The starting design is a 90-residue minibinder that lays two helices across the strands and loops of a bacterial Ig-like domain-containing protein from Porticoccus sp. All structures and shifts in binding here are predictions, not measurements.

Target: MTASAGTTTTTIDKRSGTLNNLQVWEKITVFSIISGDTTGAATVLLNGIIQKIIVKITDFTTGDGSVDVSLTDNGDNTIFSVTNLADPATHVFSVSESIASEVNIILGFTDPTAAETVTVTLRGI

Starting design: SRYYRRVDRLWEEDEREFDRLLERYLRQRKEIERRHEEAGGGASREDVRAELDRAAREFQRELNRNANRFMERFREIEEEYQEEEEEEQQ

The two are predicted to dock like this:
Amino acid sequence: MTASAGTTTTTIDKRSGTLNNLQVWEKITVFSIISGDTTGAATVLLNGIIQKIIVKITDFTTGDGSVDVSLTDNGDNTIFSVTNLADPATHVFSVSESIASEVNIILGFTDPTAAETVTVTLRGI
Amino acid sequence: SRYYRRVDRLWEEDEREFDRLLERYLRQRKEIERRHEEAGGGASREDVRAELDRAAREFQRELNRNANRFMERFREIEEEYQEEEEEEQQ
């Protein structure tokens, strides 16, 4: 019997603001990866406008690791896509995507040779 | 305004704390892997996964505690702001 080493996700929701004019939120999803993982997926519930997507990638390998990131909505429409993000790095993208339901975060990994993390932060209003 | 500067500072402090927790967690994961590699790669993938899952659960608890502290500190800032507004109107 071979156990799956599949990607583990940890998600946290943070909000600020009880004032009438601004409520800023973050959804933070940590994808915990081991050697040999090729994909990771998480679904987060959102109602608002995504304004920032922050992707923090730890050092995948002593060589060439990379990460593809895409976001789709509940109708499988691609709302964000980027490929071949380098590690180690923090990548910040400014967007303006209105979401009323679920967002699927889909990662593709190239050559993770150690236990590593990719953190995808969605920030908005 | 003073309120928005305090809120910005709170978010910055929270981001730094999140980064510290994440780096600690990453070190735990790498230590688990290193230990199993020294055993000649003989540890089953199920054993490695179980250790990693325990580390992830601890990380989740730490993140939850940090988020709770963030929300409480935010509430304190909000209460002080409301008190200041009331005093200025008096």

On the binder's first helix, Phe18 rests against target Ile28, Val30 and Thr119, while Asp14, Asp19 and Lys30 pair with target Lys14, Lys56 and Glu116. The second helix runs along the target from Thr10 to Gly17. Each mutant is made from the best binder so far, called the working design.

## Mutant 1: positions 46 and 53

How do Glu46 to Ala and Asp53 to Asn affect binding?

Result: Negligibly, the prediction suggests. Both sit on the second helix, where position 46 has no lasting target contact and either residue at 53 only grazes target Thr8. The starting design stays.

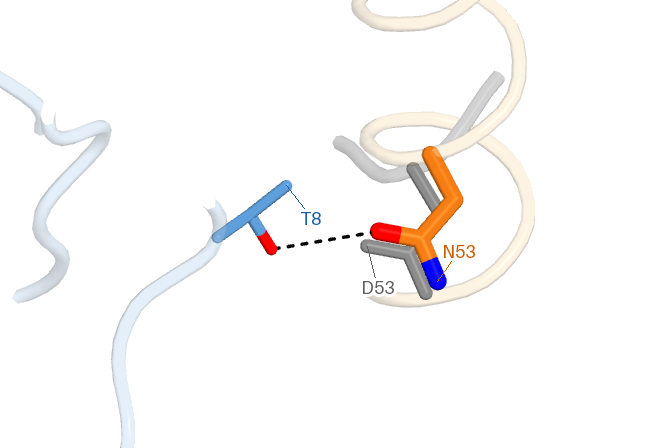
Asp53 to Asn beside target Thr8, with the old side chain gray, the new one orange and the target blue. Throughout, dashed lines are the polar contacts of just the one model drawn; the text follows the consensus of the predictions, so the two can differ.

## Mutant 2: positions 14, 22 and 60

After Asp14 to Phe, Leu22 to Arg and Gln60 to Met, how does the binder compare?

Result: It is predicted to bind far worse, with no reliable placement on the target. Phe cannot keep Asp14's salt bridge to target Lys14, and Arg puts a charge where Leu22 met target Thr117. Gln60 lay against target Thr10. Any of the changes could be responsible.

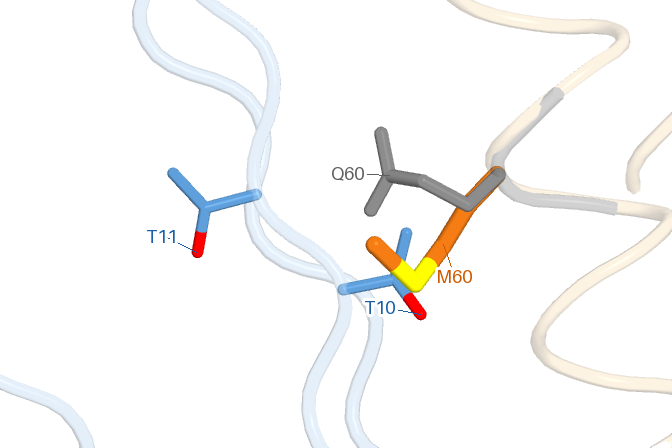
Gln60 to Met near target Thr10 and Thr11, with the mutant overlaid on the earlier design's pose.

## Mutant 3: position 15

Does Glu15 to Ile damage the interface?

Result: Yes, predicted binding suffers badly, and the binder's position becomes uncertain. Glu15, on the first helix, has no stable target contact, so the contacts leave this loss unexplained.

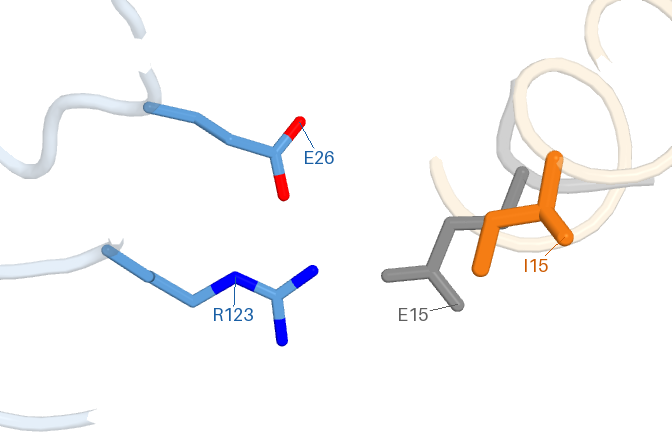
Glu15 to Ile, shown with target Glu26 and Arg123.

## Mutant 4: positions 52, 69 and 88

Do Leu52 to Val, Arg69 to Glu and Glu88 to Leu alter binding?

Result: They seem to: predicted binding improves, and this becomes the working design. Leu52 skimmed target Ile34, Val52 also skims Thr8 and Ser32, and the other two positions stay clear. Elsewhere on the second helix, Arg45 and Arg49 gain salt bridges to target Asp37. These may explain the gain, though no single change can be credited.

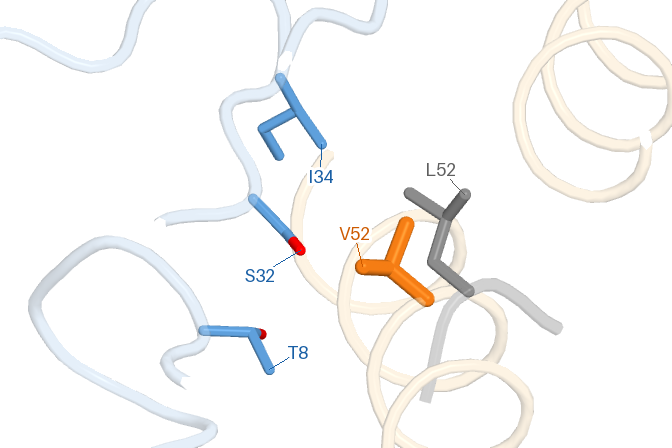
Leu52 to Val near target Thr8, Ser32 and Ile34.

## Mutant 5: position 3

Is Tyr3 to Phe worth making for tighter binding?

Result: No, it is expected to bind worse. Near the binder's N-terminus, the ring loses its hydroxyl and goes from brushing target Gly17 to resting on target Leu22. The contacts offer no clear reason for the decline.

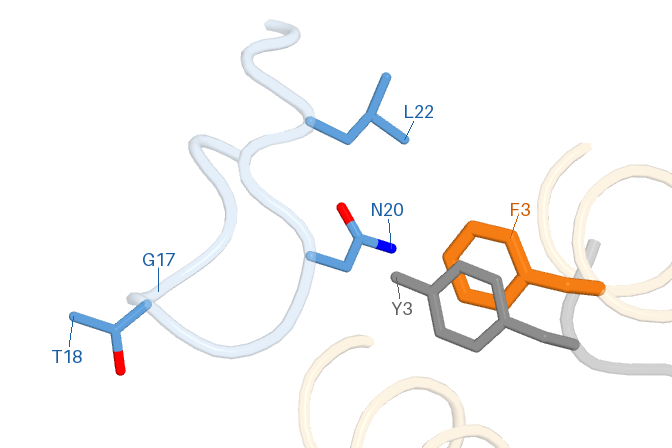
Tyr3 to Phe with target Gly17, Thr18, Asn20 and Leu22.

## Mutant 6: position 29

What is the impact of Arg29 to Ala?

Result: Strongly positive in the prediction, and the change is kept. Arg29 lay against target Ser32 and Ala115 and hydrogen-bonded to the Ile33 backbone, whereas Ala only grazes Ala115. However, binder Lys30 now bonds to the Ala115 backbone and pairs with target Glu116, which binder Leu26 also meets. Removing a long, charged side chain probably lets the first helix settle against this loop.

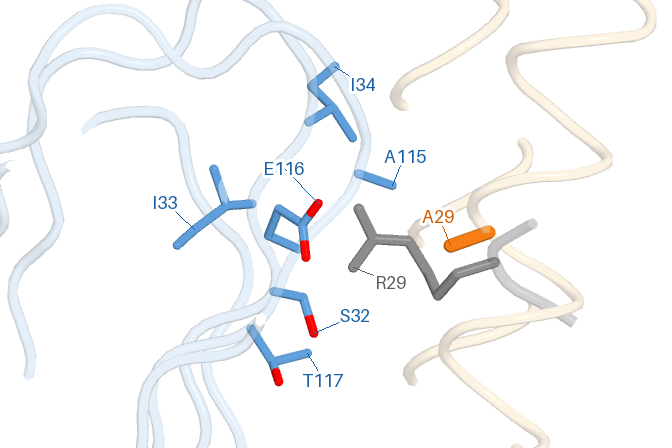
Arg29 to Ala between target residues Ser32 to Ile34 and Ala115 to Thr117.

## Mutant 7: positions 36, 69 and 74

With His36 to Ala, Glu69 to Arg and Phe74 to Met, how does binding compare?

Result: It is predicted to be comparable, so the working design stands. Positions 36 and 69 make no lasting target contact. Met74 keeps Phe's contact with target Ser16 but loses Gly17, suggesting that this edge needs no aromatic ring.

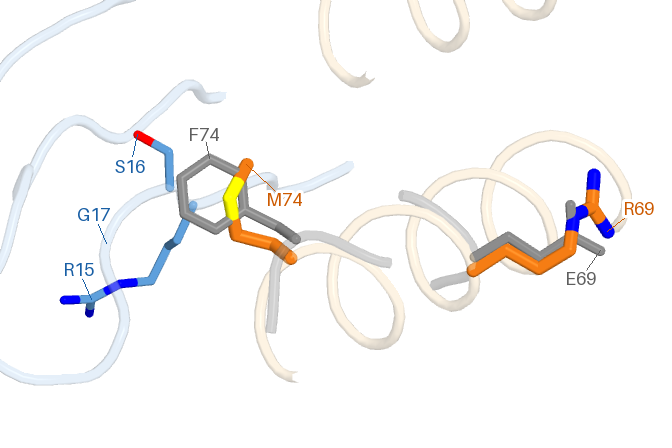
Phe74 to Met and Glu69 to Arg, with target Arg15, Ser16 and Gly17.

## Mutant 8: positions 22 and 33

Do Leu22 to Val and Glu33 to Ala harm the interface?

Result: Yes, modelled binding suffers. The shorter Val22 hardly reaches target Thr117. Glu33 linked two target loops, hydrogen-bonding to Ser35 and the Ala115 backbone, and Ala gives all that up. This looks like the larger loss, although the two changes are not separated.

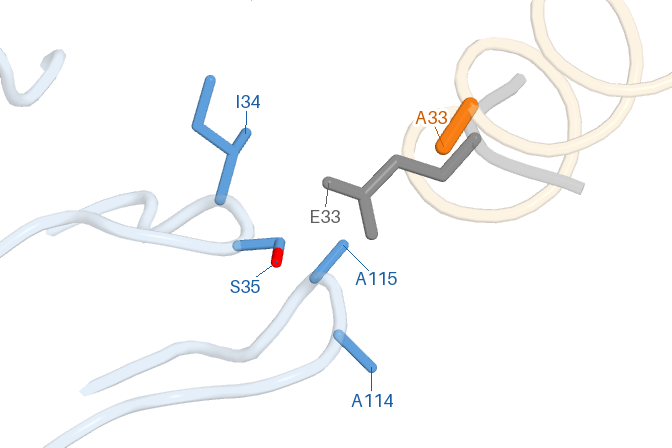
Glu33 to Ala beside target Ile34, Ser35, Ala114 and Ala115.

## Mutant 9: position 49

Does Arg49 to Asn affect binding?

Result: It appears to: predicted binding weakens. Asn still leans on target Ile34, but being short and neutral, it loses the salt bridge to target Asp37. That charge pair is the likely missing piece.

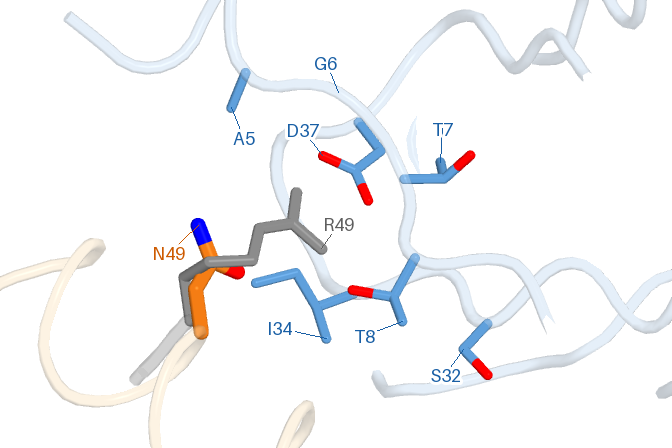
Arg49 to Asn near target Thr7, Ile34 and Asp37.

## Mutant 10: positions 49 and 81

Are Arg49 to Leu and Tyr81 to Leu worth making?

Result: No, predicted binding is worse. Leu49 also keeps target Ile34 and forfeits the bridge to Asp37. Leu81 reaches target Leu19, which Tyr did not steadily do, but that evidently fails to compensate.

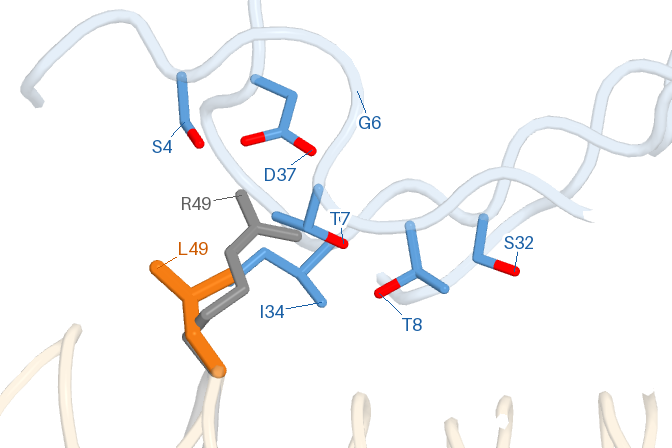
Arg49 to Leu near target Thr7, Ile34 and Asp37.

## Mutant 11: positions 11 and 26

What effect do Trp11 to Phe and Leu26 to Ala have?

Result: A large negative one, as modelled. Trp11 covered target Ser16 and Glu26, while Phe meets target Leu22 instead. Binder Leu26 rested on target Thr58 and Glu116, while Ala only brushes Thr117. The first helix loses packing at two separate sites, and either or both could matter.

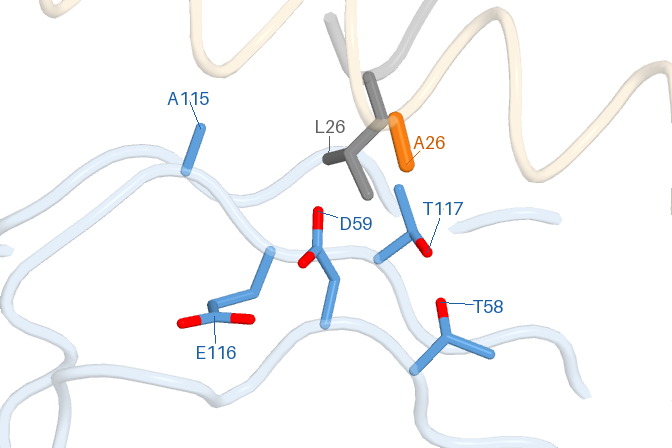
Leu26 to Ala with target Thr58, Glu116 and Thr117.

## Mutant 12: positions 60 and 64

Following Gln60 to Met and Asn64 to Gln, how does the binder compare?

Result: Predicted binding is about the same, and neither change is kept. Met60 extends Gln's contact with target Thr10 to Thr8, Thr9 and Val30, while position 64 still skims Thr11 and Ile12. Lost packing by binder Tyr25 and Glu33 may offset this. Met60 now seems an unlikely sole cause of mutant 2's decline.

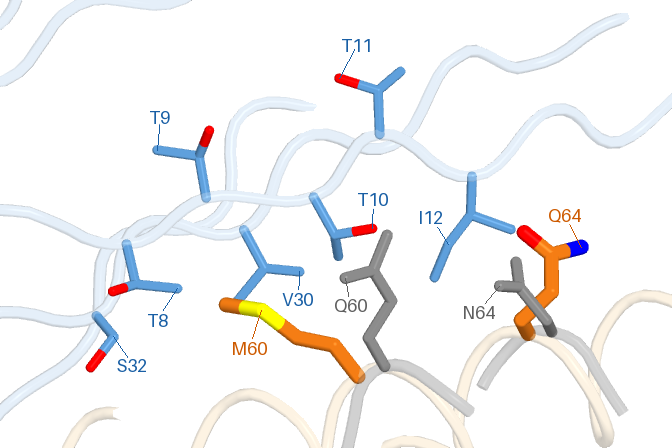
Gln60 to Met and Asn64 to Gln along target Thr8 to Ile12, with Val30 and Ser32.

## Mutant 13: positions 22 and 74

Do Leu22 to Glu and Phe74 to Val damage the interface?

Result: No, binding is expected to hold, though without a gain to carry forward. Glu22 trades packing against target Thr117 for a hydrogen bond to it and a salt bridge with target Lys56. That lysine may be why an acid is tolerated here. Val74 only grazes target Ser16 and Gly17, which Phe covered.

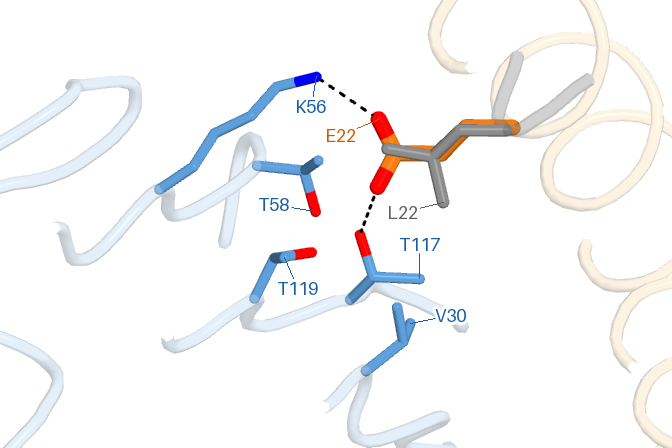
Leu22 to Glu near target Val30, Lys56 and Thr117.

## Mutant 14: positions 4, 18 and 45

Do Tyr4 to Val, Phe18 to Asn and Arg45 to Gln influence binding?

Result: Apparently so: modelled binding weakens. Position 4 has no stable contact either way. Small, polar Asn18 gives up Phe's packing against target Ile28 and Thr119. Gln45 stays on target Ile34 but loses the Asp37 salt bridge and a hydrogen bond to the Ser35 backbone. Both losses are plausible causes.

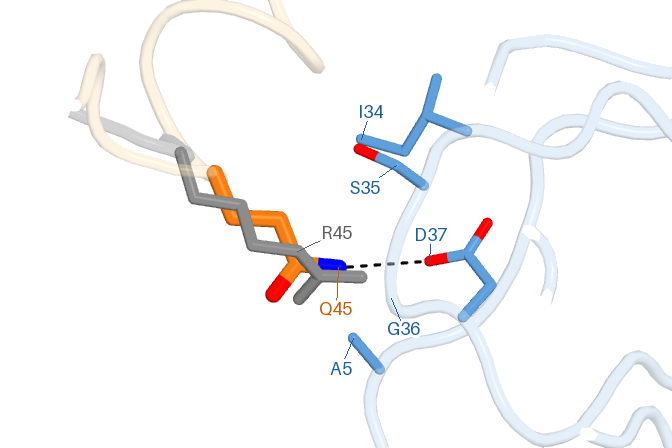
Arg45 to Gln beside target Ile34, Ser35, Gly36 and Asp37.

## Mutant 15: positions 14 and 30

Are Asp14 to Ser and Lys30 to Gln worth making for tighter binding?

Result: Probably not, as predicted binding looks unchanged. The salt bridges to target Lys14 and Glu116 disappear, but Ser14 hydrogen-bonds to Lys14 and Gln30 keeps the bond to the target's Ala115 backbone. Neutral polar groups seem sufficient here.

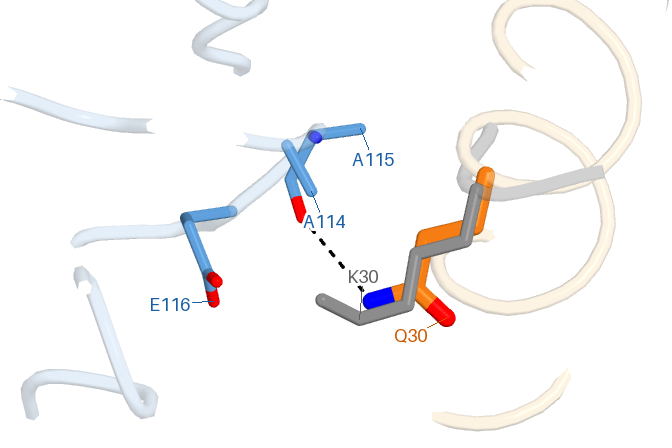
Lys30 to Gln beside target Ala114, Ala115 and Glu116.

## Mutant 16: positions 49, 67 and 78

How do Arg49 to His, Ala67 to Ser and Glu78 to Asp affect binding?

Result: Negatively, according to the prediction. Ser67 keeps Ala's contact with target Lys14, and Asp78 loses a faint touch on the loop around target Thr18. His49 offers target Asp37 a hydrogen bond in place of a salt bridge, and the outcome fits the earlier replacements of Arg49.

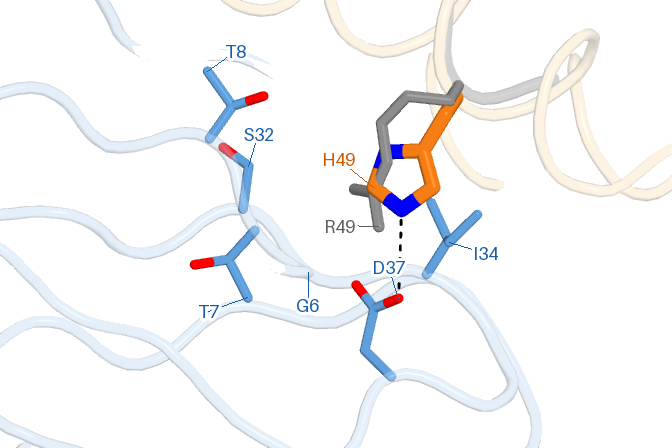
Arg49 to His near target Thr7, Ile34 and Asp37.

## Mutant 17: positions 29 and 59

After Ala29 to Ile and Phe59 to Leu, how does the binder compare with the working design?

Result: It is predicted to bind better, and both changes are kept. Ile29 sits against target Ala115, which Ala only grazed, plausibly filling space without Arg's length or charge. Leu59 leaves target Val30 and skims Thr10, while binder Leu22 moves onto Val30. The gain cannot be assigned to either change alone.

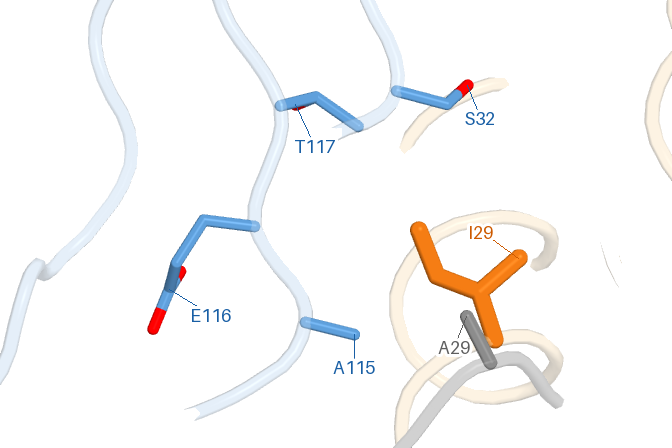
Ala29 to Ile near target Ser32, Ala115, Glu116 and Thr117.

## What this target wants

Mutant 17 is the best design, with a confidently modelled interface and far better predicted binding than the start. It carries Arg29 to Ile, Leu52 to Val, Phe59 to Leu, Arg69 to Glu and Glu88 to Leu.

Final design: SRYYRRVDRLWEEDEREFDRLLERYLRQIKEIERRHEEAGGGASREDVRAEVDRAARELQRELNRNANEFMERFREIEEEYQEEEEELQQ

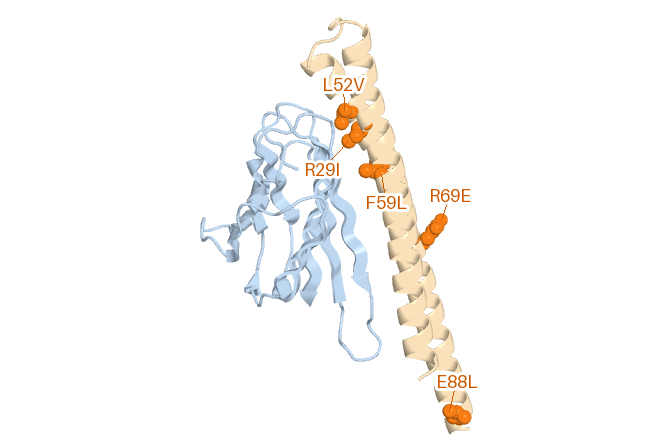
The final complex, with the target pale blue, the binder pale orange and side chains that differ from the start as orange spheres.

The predictions favor a nonpolar Ala or Ile at binder position 29, facing target Ala115, and an Arg at 49 to pair with target Asp37. With less certainty, since they were changed alongside others, they favor bulky side chains at Trp11, Phe18 and Leu26, Glu33 to link the target's loops, and Arg45 as another partner for Asp37.

Binder positions 14 and 30 tolerate neutral polar residues, 22 accepts Glu, 60 accepts Met, and 74 can do without its ring. The predictions argue against Arg at 29, Asn, Leu or His at 49, and Phe at 3. They also warn against Ile at 15, even though the Glu it replaces has no lasting contact with the target.